The starting design was a nanobody modelled against the LEA14-like desiccation-related protein from Actinoplanes. All structures and binding verdicts here were computed, and none was checked by experiment.

Target sequence: MRRDLRFVKAPRWLLAGVTAVVCAWVAVGSRTEGVGSEEVSQHSALTFDVSSTPVKDLYPGARKRTKLTVTNPYPFPIEVRSLEARLASTSKRSCRVIAANLQVGQHLGKLPLTVPAGKKKAAGEFELRMPNSVADDCQRTTFRLRITASARKAGR

Starting nanobody, numbered sequentially along the chain: QVQLQESGGGLVQAGGSLRLSCAASGNISRILKIGWYRQAPGKERELVASIYFNGMTDYADSVKGRFTISRDNAKNTVYLQMNSLKPEDTAVYYCAARLFAGGSRYTGTADYMDYWGQGTQVTVSS

Co-folded model of the target and the binder:
């Protein structure tokens, strides 16, 4: 993306001196007591991972679920407030990314979800339905989801 | 910018071992995690293993118990130790890094990475 570190400036009073203590890879979410520009409109920004199991071996009329896992690498808990998914790709070019081939349901699971510091946590499921109208070329394909999630630092 | 340099690929017999290295340089304090991916001809790229800045790891089911990801913070290098190699492990292996980013919204795919190495070939002969 941009090489610009404009948003890095926001935690500059916490930057190298505080956040990069021992390991060059350490990034601390010390923005929890945010002051100045970090309080403009939104609370602290977080980067976290959401994963889902790839879905394969579907057949016309099948209903399957893909399990979600949220990974919180921060030293503080995070609260996941929303999870949405859509079909992003398939393993075969001839199996197009369209609802006639696979339908993704709404999130199944309790939200909001708190993920403890440094932990992974099961984050529910999405139901996937292969309609009977599915193209024959979609047999033996793997379907991958694009997951949109929002979260915030939980508590302090 | 982050630069990633893979090394350690090559030809090895089935049952053998190989260690891949991924040296990271540049603005490495912004790295959330480093992962190893692989892509065999005609297949989709898949995650093999990843390691977060805090040492948490994740592995594909197909490599659990055989592969180990680790890091050497002094050298800013991540290793993939591959034991009990099988012909099915033959692929180009890529090192990739995901950075911390602003915003509370995760909008990419589950395996999105900001920077990629050029890849190293691993060939396991039977």
């Amino acid at each position: 993306m941009r090489r610009d570190l404009r948003f890095v400036k926001a935690p500059r009073w916490l930057l190298a001196g505080v956040t990069a203590v021992v390991c060059a890879w350490v990034a601390v979410g010390s923005r929890t007591e945010g002051v100045g520009s970090e309080e403009v409109s939104q609370h602290s920004a977080l980067t976290f991972d959401v994963s889902s199991t790839p879905v394969k071996d579907l057949y016309p009329g099948a209903r399957k679920r893909t399990k979600l896992t949220v990974t919180n690498p921060y030293p503080f808990p995070i609260e996941v407030r929303s999870l949405e998914a859509r079909l992003a790709s398939t393993s075969k070019r001839s199996c197009r990314v369209i609802a006639a081939n696979l339908q993704v349901g709404q999130h199944l699971g309790k939200l909001p979800l708190t993920v403890p510091a440094g932990k992974k946590k099961a984050a529910g499921e999405f139901e996937l339905r292969m309609p009977n109208s599915v193209a024959d070329d979609c047999q033996r394909t793997t379907f991958r989801l694009r997951i949109t999630a929002s979260a915030r630092k939980a508590g302090r | 910018q982050v630069q990633l340099q893979e090394s350690g690929g090559g030809l090895v017999q089935a049952g053998g071992s190989l260690r891949l290295s991924c040296a990271a340089s540049g603005n490495i304090s912004r790295i959330l995690k480093i992962g190893w991916y692989r892509q065999a001809p005609g297949k989709e790229r898949e995650l093999v293993a990843s390691i977060y800045f805090n040492g948490m790891t994740d592995y594909a089911d197909s490599v659990k118990g055989r592969f180990t990801i680790s890091r050497d913070n002094a050298k800013n290098t991540v290793y993939l130790q591959m034991n009990s190699l099988k012909p099915e492990d033959t692929a180009v292996y890529y090192c990739a890094a995901r950075l911390f980013a602003g915003g509370s919204r995760y909008t990419g795919t589950a395996d999105y990475m900001d920077y990629w190495g050029q890849g190293t070939q691993v060939t396991v002969s039977s």

The binder's K33 and R98 formed salt bridges with target D49, and its Y52 hydrogen-bonded to the same residue. CDR2 covered the target's P73 and Y74 and reached K120, while CDR3 paired its backbone with the target around A149. Framework residue E44 added a salt bridge to target R144.

The first candidate, S29L+Y52T+T57G+R98F, appeared to impair predicted binding severely. Y52 and R98 had both engaged target D49, T57 had hydrogen-bonded through its backbone to target K120, and S29 had been peripheral. No reliable pose emerged. Stripping polar partners from the aspartate was a plausible cause, although no change was tested alone.

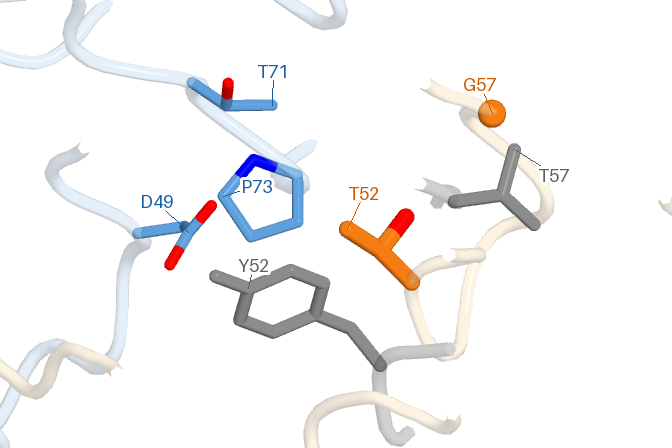
Y52T and T57G near target D49, T71 and P73, with old side chains gray, new ones orange and target residues blue. Only one of the repeated predictions is pictured each time, with dashes for its possible hydrogen bonds; some don't hold up in repeat predictions, and the text doesn't count them.

The computed binding call for M56L was essentially no change. Methionine had rested against target T71, G118, K119 and K120, whereas the shorter, branched leucine only grazed that area in a shifted pose. Close packing there seemed dispensable, but M56 stayed.

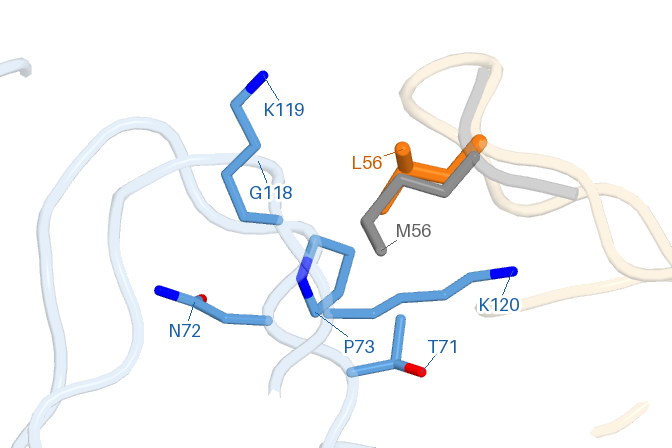
M56L beside target T71, P73 and G118 to K120.

For Y106T, the predicted verdict was beneficial, and it became the working design. Tyrosine had lain against target F48 and V50, with a backbone hydrogen bond to A149. Threonine settled against target L46 and F48 as the pose shifted. A smaller, strand-friendly side chain may have let CDR3 fit more comfortably.

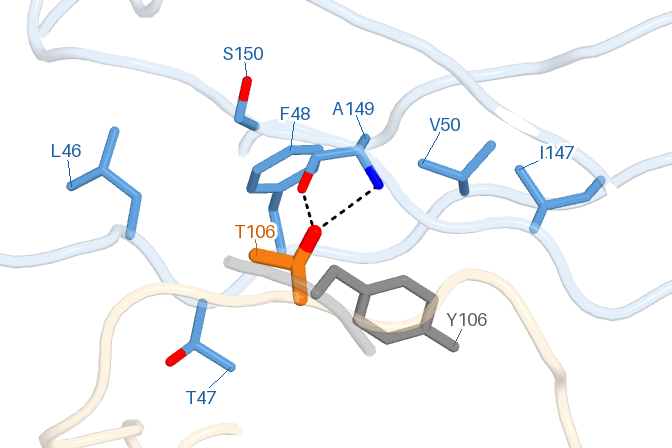
Y106T with target L46, F48, V50 and A149.

Relative to the working design, N54S+D58R+F100I+R105I greatly weakened the modelled association. N54 had hydrogen-bonded to the backbone of target P73, F100 had leaned on target Y74, and R105 had made only glancing contact. D58R put a positive charge where aspartate had paired with target K120. Repulsion may have contributed, but the candidate had no dependable pose to inspect.

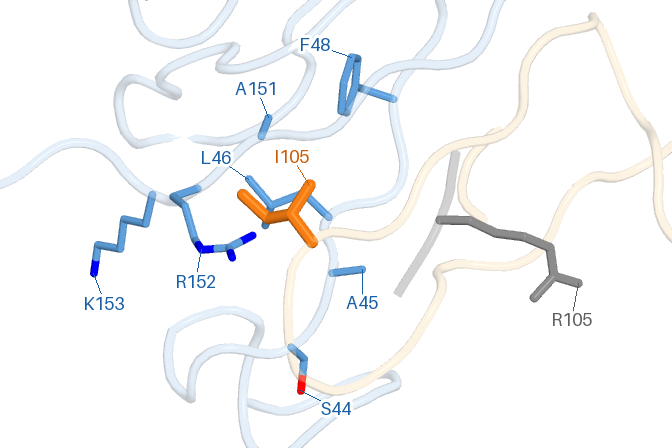
R105I laid onto the earlier pose, near target A45, L46 and R152.

With M56E+D58Y+T107I+D111N, predicted binding suffered heavily, and the binder could not be placed with confidence. T107 had only brushed target F48, but D58 and D111 had formed salt bridges with target K120 and R144, respectively. Removing those charges while putting a carboxylate at the M56 packing site may have been too much at once.

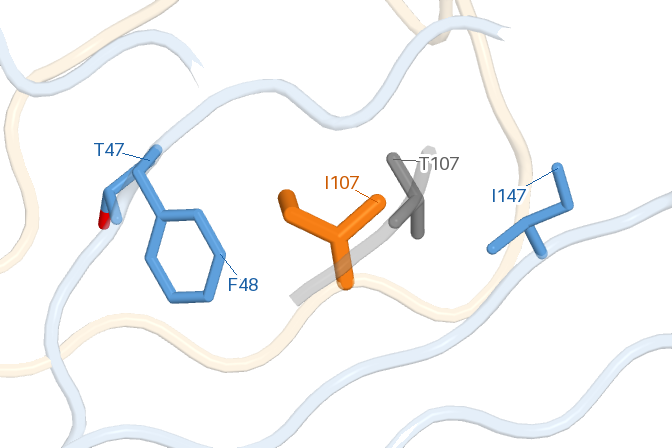
T107I laid onto the earlier pose, near target T47, F48 and I147.

Introducing R105D brought a decline in predicted binding. Arginine had skimmed target A45 and L46, and aspartate skimmed only L46. The pose shifted, however, and binder R98 lost its packing against target T47, so the cost may have arisen away from the changed residue.

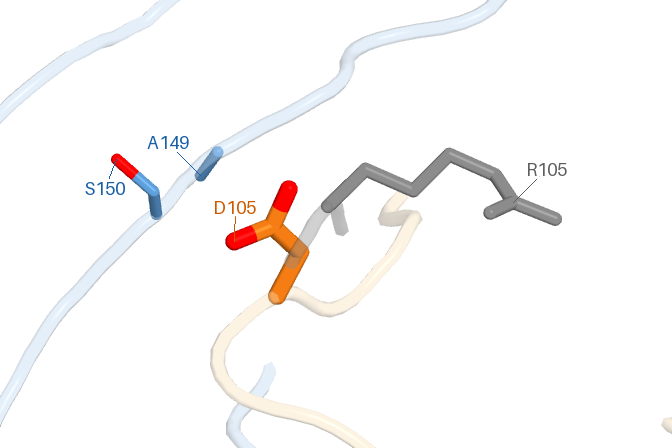
R105D with target A149 and S150.

S29N+K33Y+F53G+A101S appeared to damage modelled binding badly, leaving no trustworthy pose. K33Y removed a salt bridge to target D49, and F53G removed the ring that had covered target P73 and Y74. These seemed likelier causes than the changes at marginal S29 or at A101, which had bonded to target T47 through its backbone.

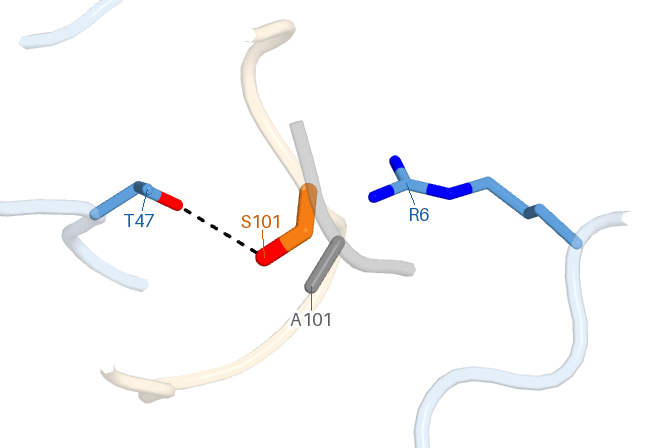
A101S near target R6 and T47.

The predicted call for L32F was a large gain, and it was carried forward alongside Y106T. Leucine had packed only against target T47, while phenylalanine reached F48 and P73 as well. The broader ring probably filled this largely nonpolar patch better. The gain came even though the shifted pose lost packing by binder R98 and T106 and the salt bridge from D111 to target R144.

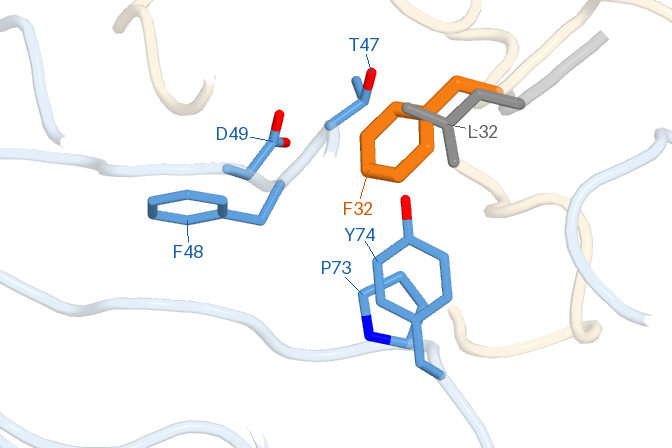
L32F among target T47, F48, D49, P73 and Y74.

The T107G variant was computed to be inconsequential and was not kept. Threonine had hydrogen-bonded to the backbone of target A149 and pressed against S150. Glycine, in a different pose, hardly reached target R146. The contacts did not explain why that loss cost so little.

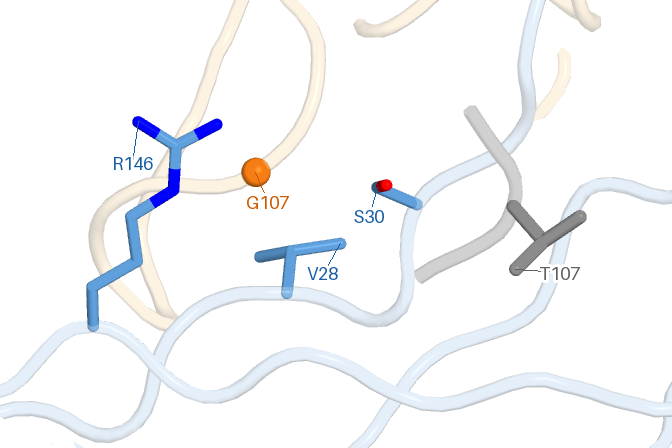
T107G near target V28, S30 and R146, with the old binder laid onto the new pose.

Compared with the working design, D58G left the predicted association about the same. The salt bridge to target K120 dwindled to a faint contact as the pose shifted. Exposed ion pairs often contribute little because water competes for both charges, which may have applied here. D58 was retained.

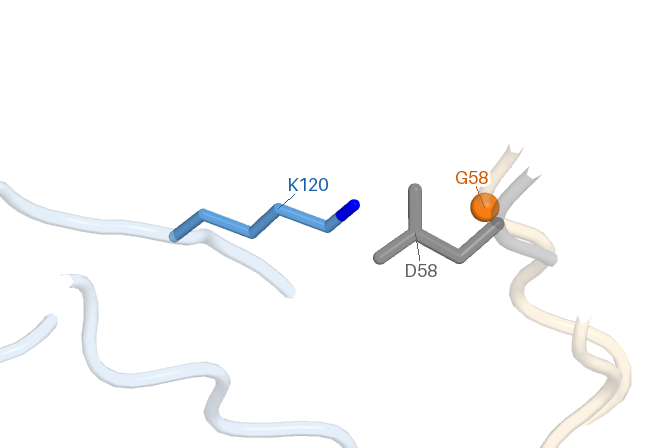
D58G beside target K120.

As for G108N, modelled binding was largely unaffected. Asparagine kept the backbone pairing with target A149, added a hydrogen bond to the backbone of target L46, and met target F48. The cost of desolvating an amide may have offset these additions, and glycine stayed.

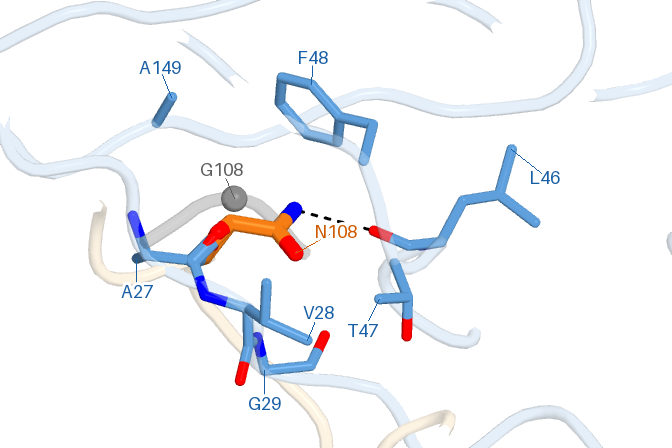
G108N with target L46, F48 and A149, the old binder laid onto the new pose.

Introducing A110M produced no real shift in expected binding, so it was set aside. Alanine had sat against target I147, but methionine found no lasting partner, and binder E44 lost its packing against target T142 as the pose moved. Neither contact seemed essential.

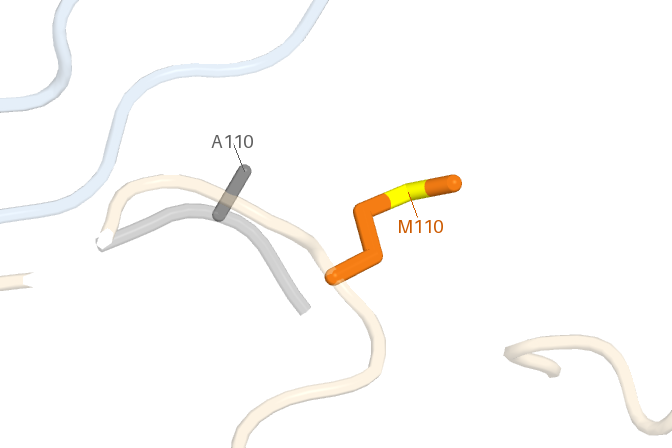
A110M, with the old binder laid onto the new pose and no target residue close enough to draw.

F100L appeared to have no appreciable effect on predicted binding. Leucine lay against target Y74 as phenylalanine had, although in a different pose, suggesting that this contact did not require an aromatic ring. The working design kept F100.

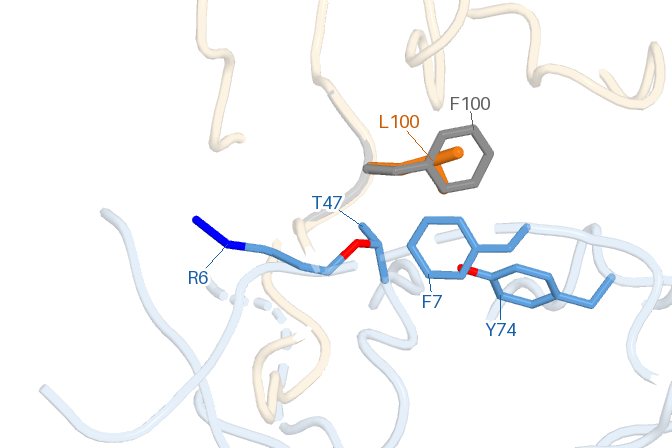
F100L near target T47 and Y74, with the old binder laid onto the new pose.

The computed call for F53A+T107P+G108P+M113Y was a loss. In a different pose, position 53 gave up target P73 and Y74, positions 107 and 108 lost their hydrogen bonds to target A149, and position 113 remained without steady contact. Proline lacks a backbone NH and restricts the chain, so it probably suited strand pairing poorly, though losing the F53 ring could also have mattered.

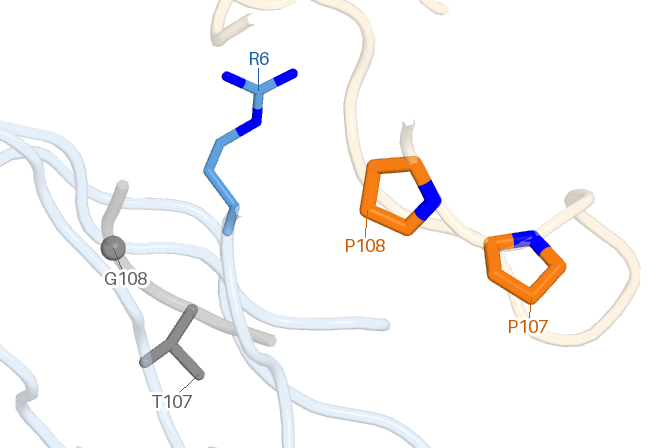
T107P and G108P with target R6, the old binder laid onto the new pose.

For N54S+R105D+T107G+T109D, the modelled verdict was beneficial, and all four changes entered the working design. G107 now paired backbone to backbone with target A149, and position 109, previously in light contact, did likewise with target I147. S54 preserved the hydrogen bond to target P73 without asparagine's packing, while D105 grazed target S82, A149 and S150. In the shifted pose, binder T106 gained packing against target A45 and hydrogen bonds to L46 and A149, while binder E44, M56 and F100 lost some packing.

Better strand pairing was a plausible explanation, but no single change could take the credit. On earlier designs, R105D alone had been unfavorable and T107G neutral, so their effects may have depended on context.

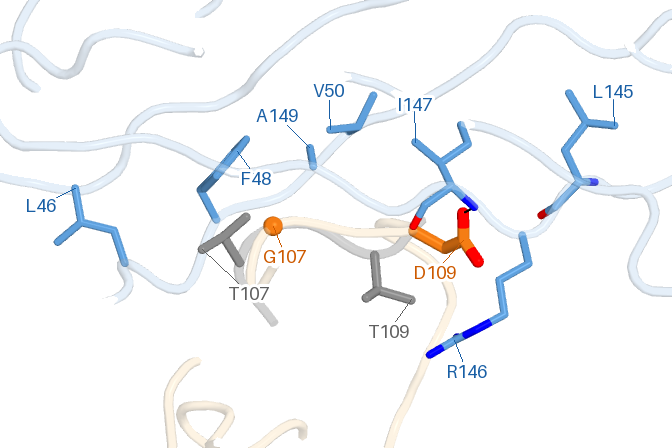
T107G and T109D alongside target F48, V50, I147 and A149.

Relative to that design, F32M+F100L+G103A+G107A sharply weakened the predicted association and was dropped. In a different pose, M32 kept target T47 and D49 but lost F48 and P73, and A107 no longer paired with target A149. L100 settled against target T47, while position 103 lost its slight contact. Losing the ring at 32 and crowding the backbone at 107 were both reasonable suspects.

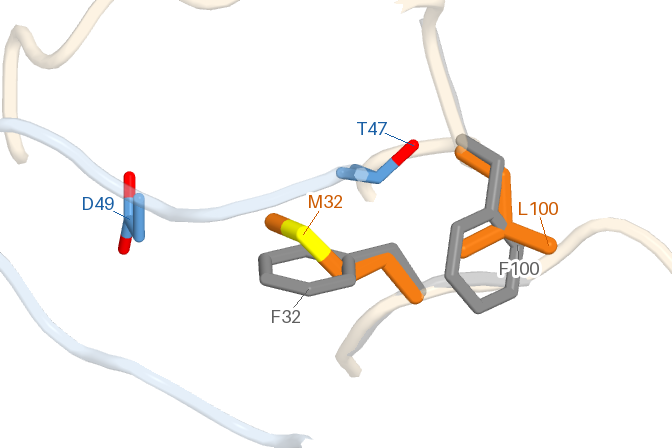
F32M and F100L near target T47 and D49, with the old binder laid onto the new pose.

The best design overall was L32F+N54S+R105D+Y106T+T107G+T109D, which had a confidently modelled interface and was predicted to bind far better than the start.

Final sequence: QVQLQESGGGLVQAGGSLRLSCAASGNISRIFKIGWYRQAPGKERELVASIYFSGMTDYADSVKGRFTISRDNAKNTVYLQMNSLKPEDTAVYYCAARLFAGGSDTGGDADYMDYWGQGTQVTVSS

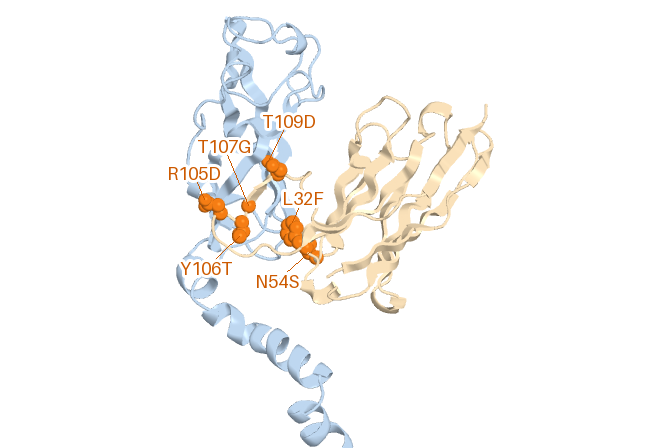
The final complex, with the target pale blue, the binder pale orange and side chains that differ from the start as orange spheres.

Against this target, the predictions favored phenylalanine at binder position 32, spanning the target's T47 to D49 and P73, and threonine over tyrosine at 106. These preferences had the firmest support because each was isolated by a single change. The favored interface also surrounded target D49 with the positive K33 and R98 and the hydroxyl of Y52, and kept the aromatic F53 over target P73 and Y74. Binder residues 106 to 110, with glycines at 107 and 108, paired their backbone with the target strands at F48 to V50 and I147 to A149.

The predictions tolerated individual changes at binder positions 56, 58, 100 and 110, as well as asparagine at 108. They disfavored R105D on its own, along with combinations that removed the partners of target D49, took the ring from binder position 32 or 53, or put prolines into the pairing stretch of CDR3.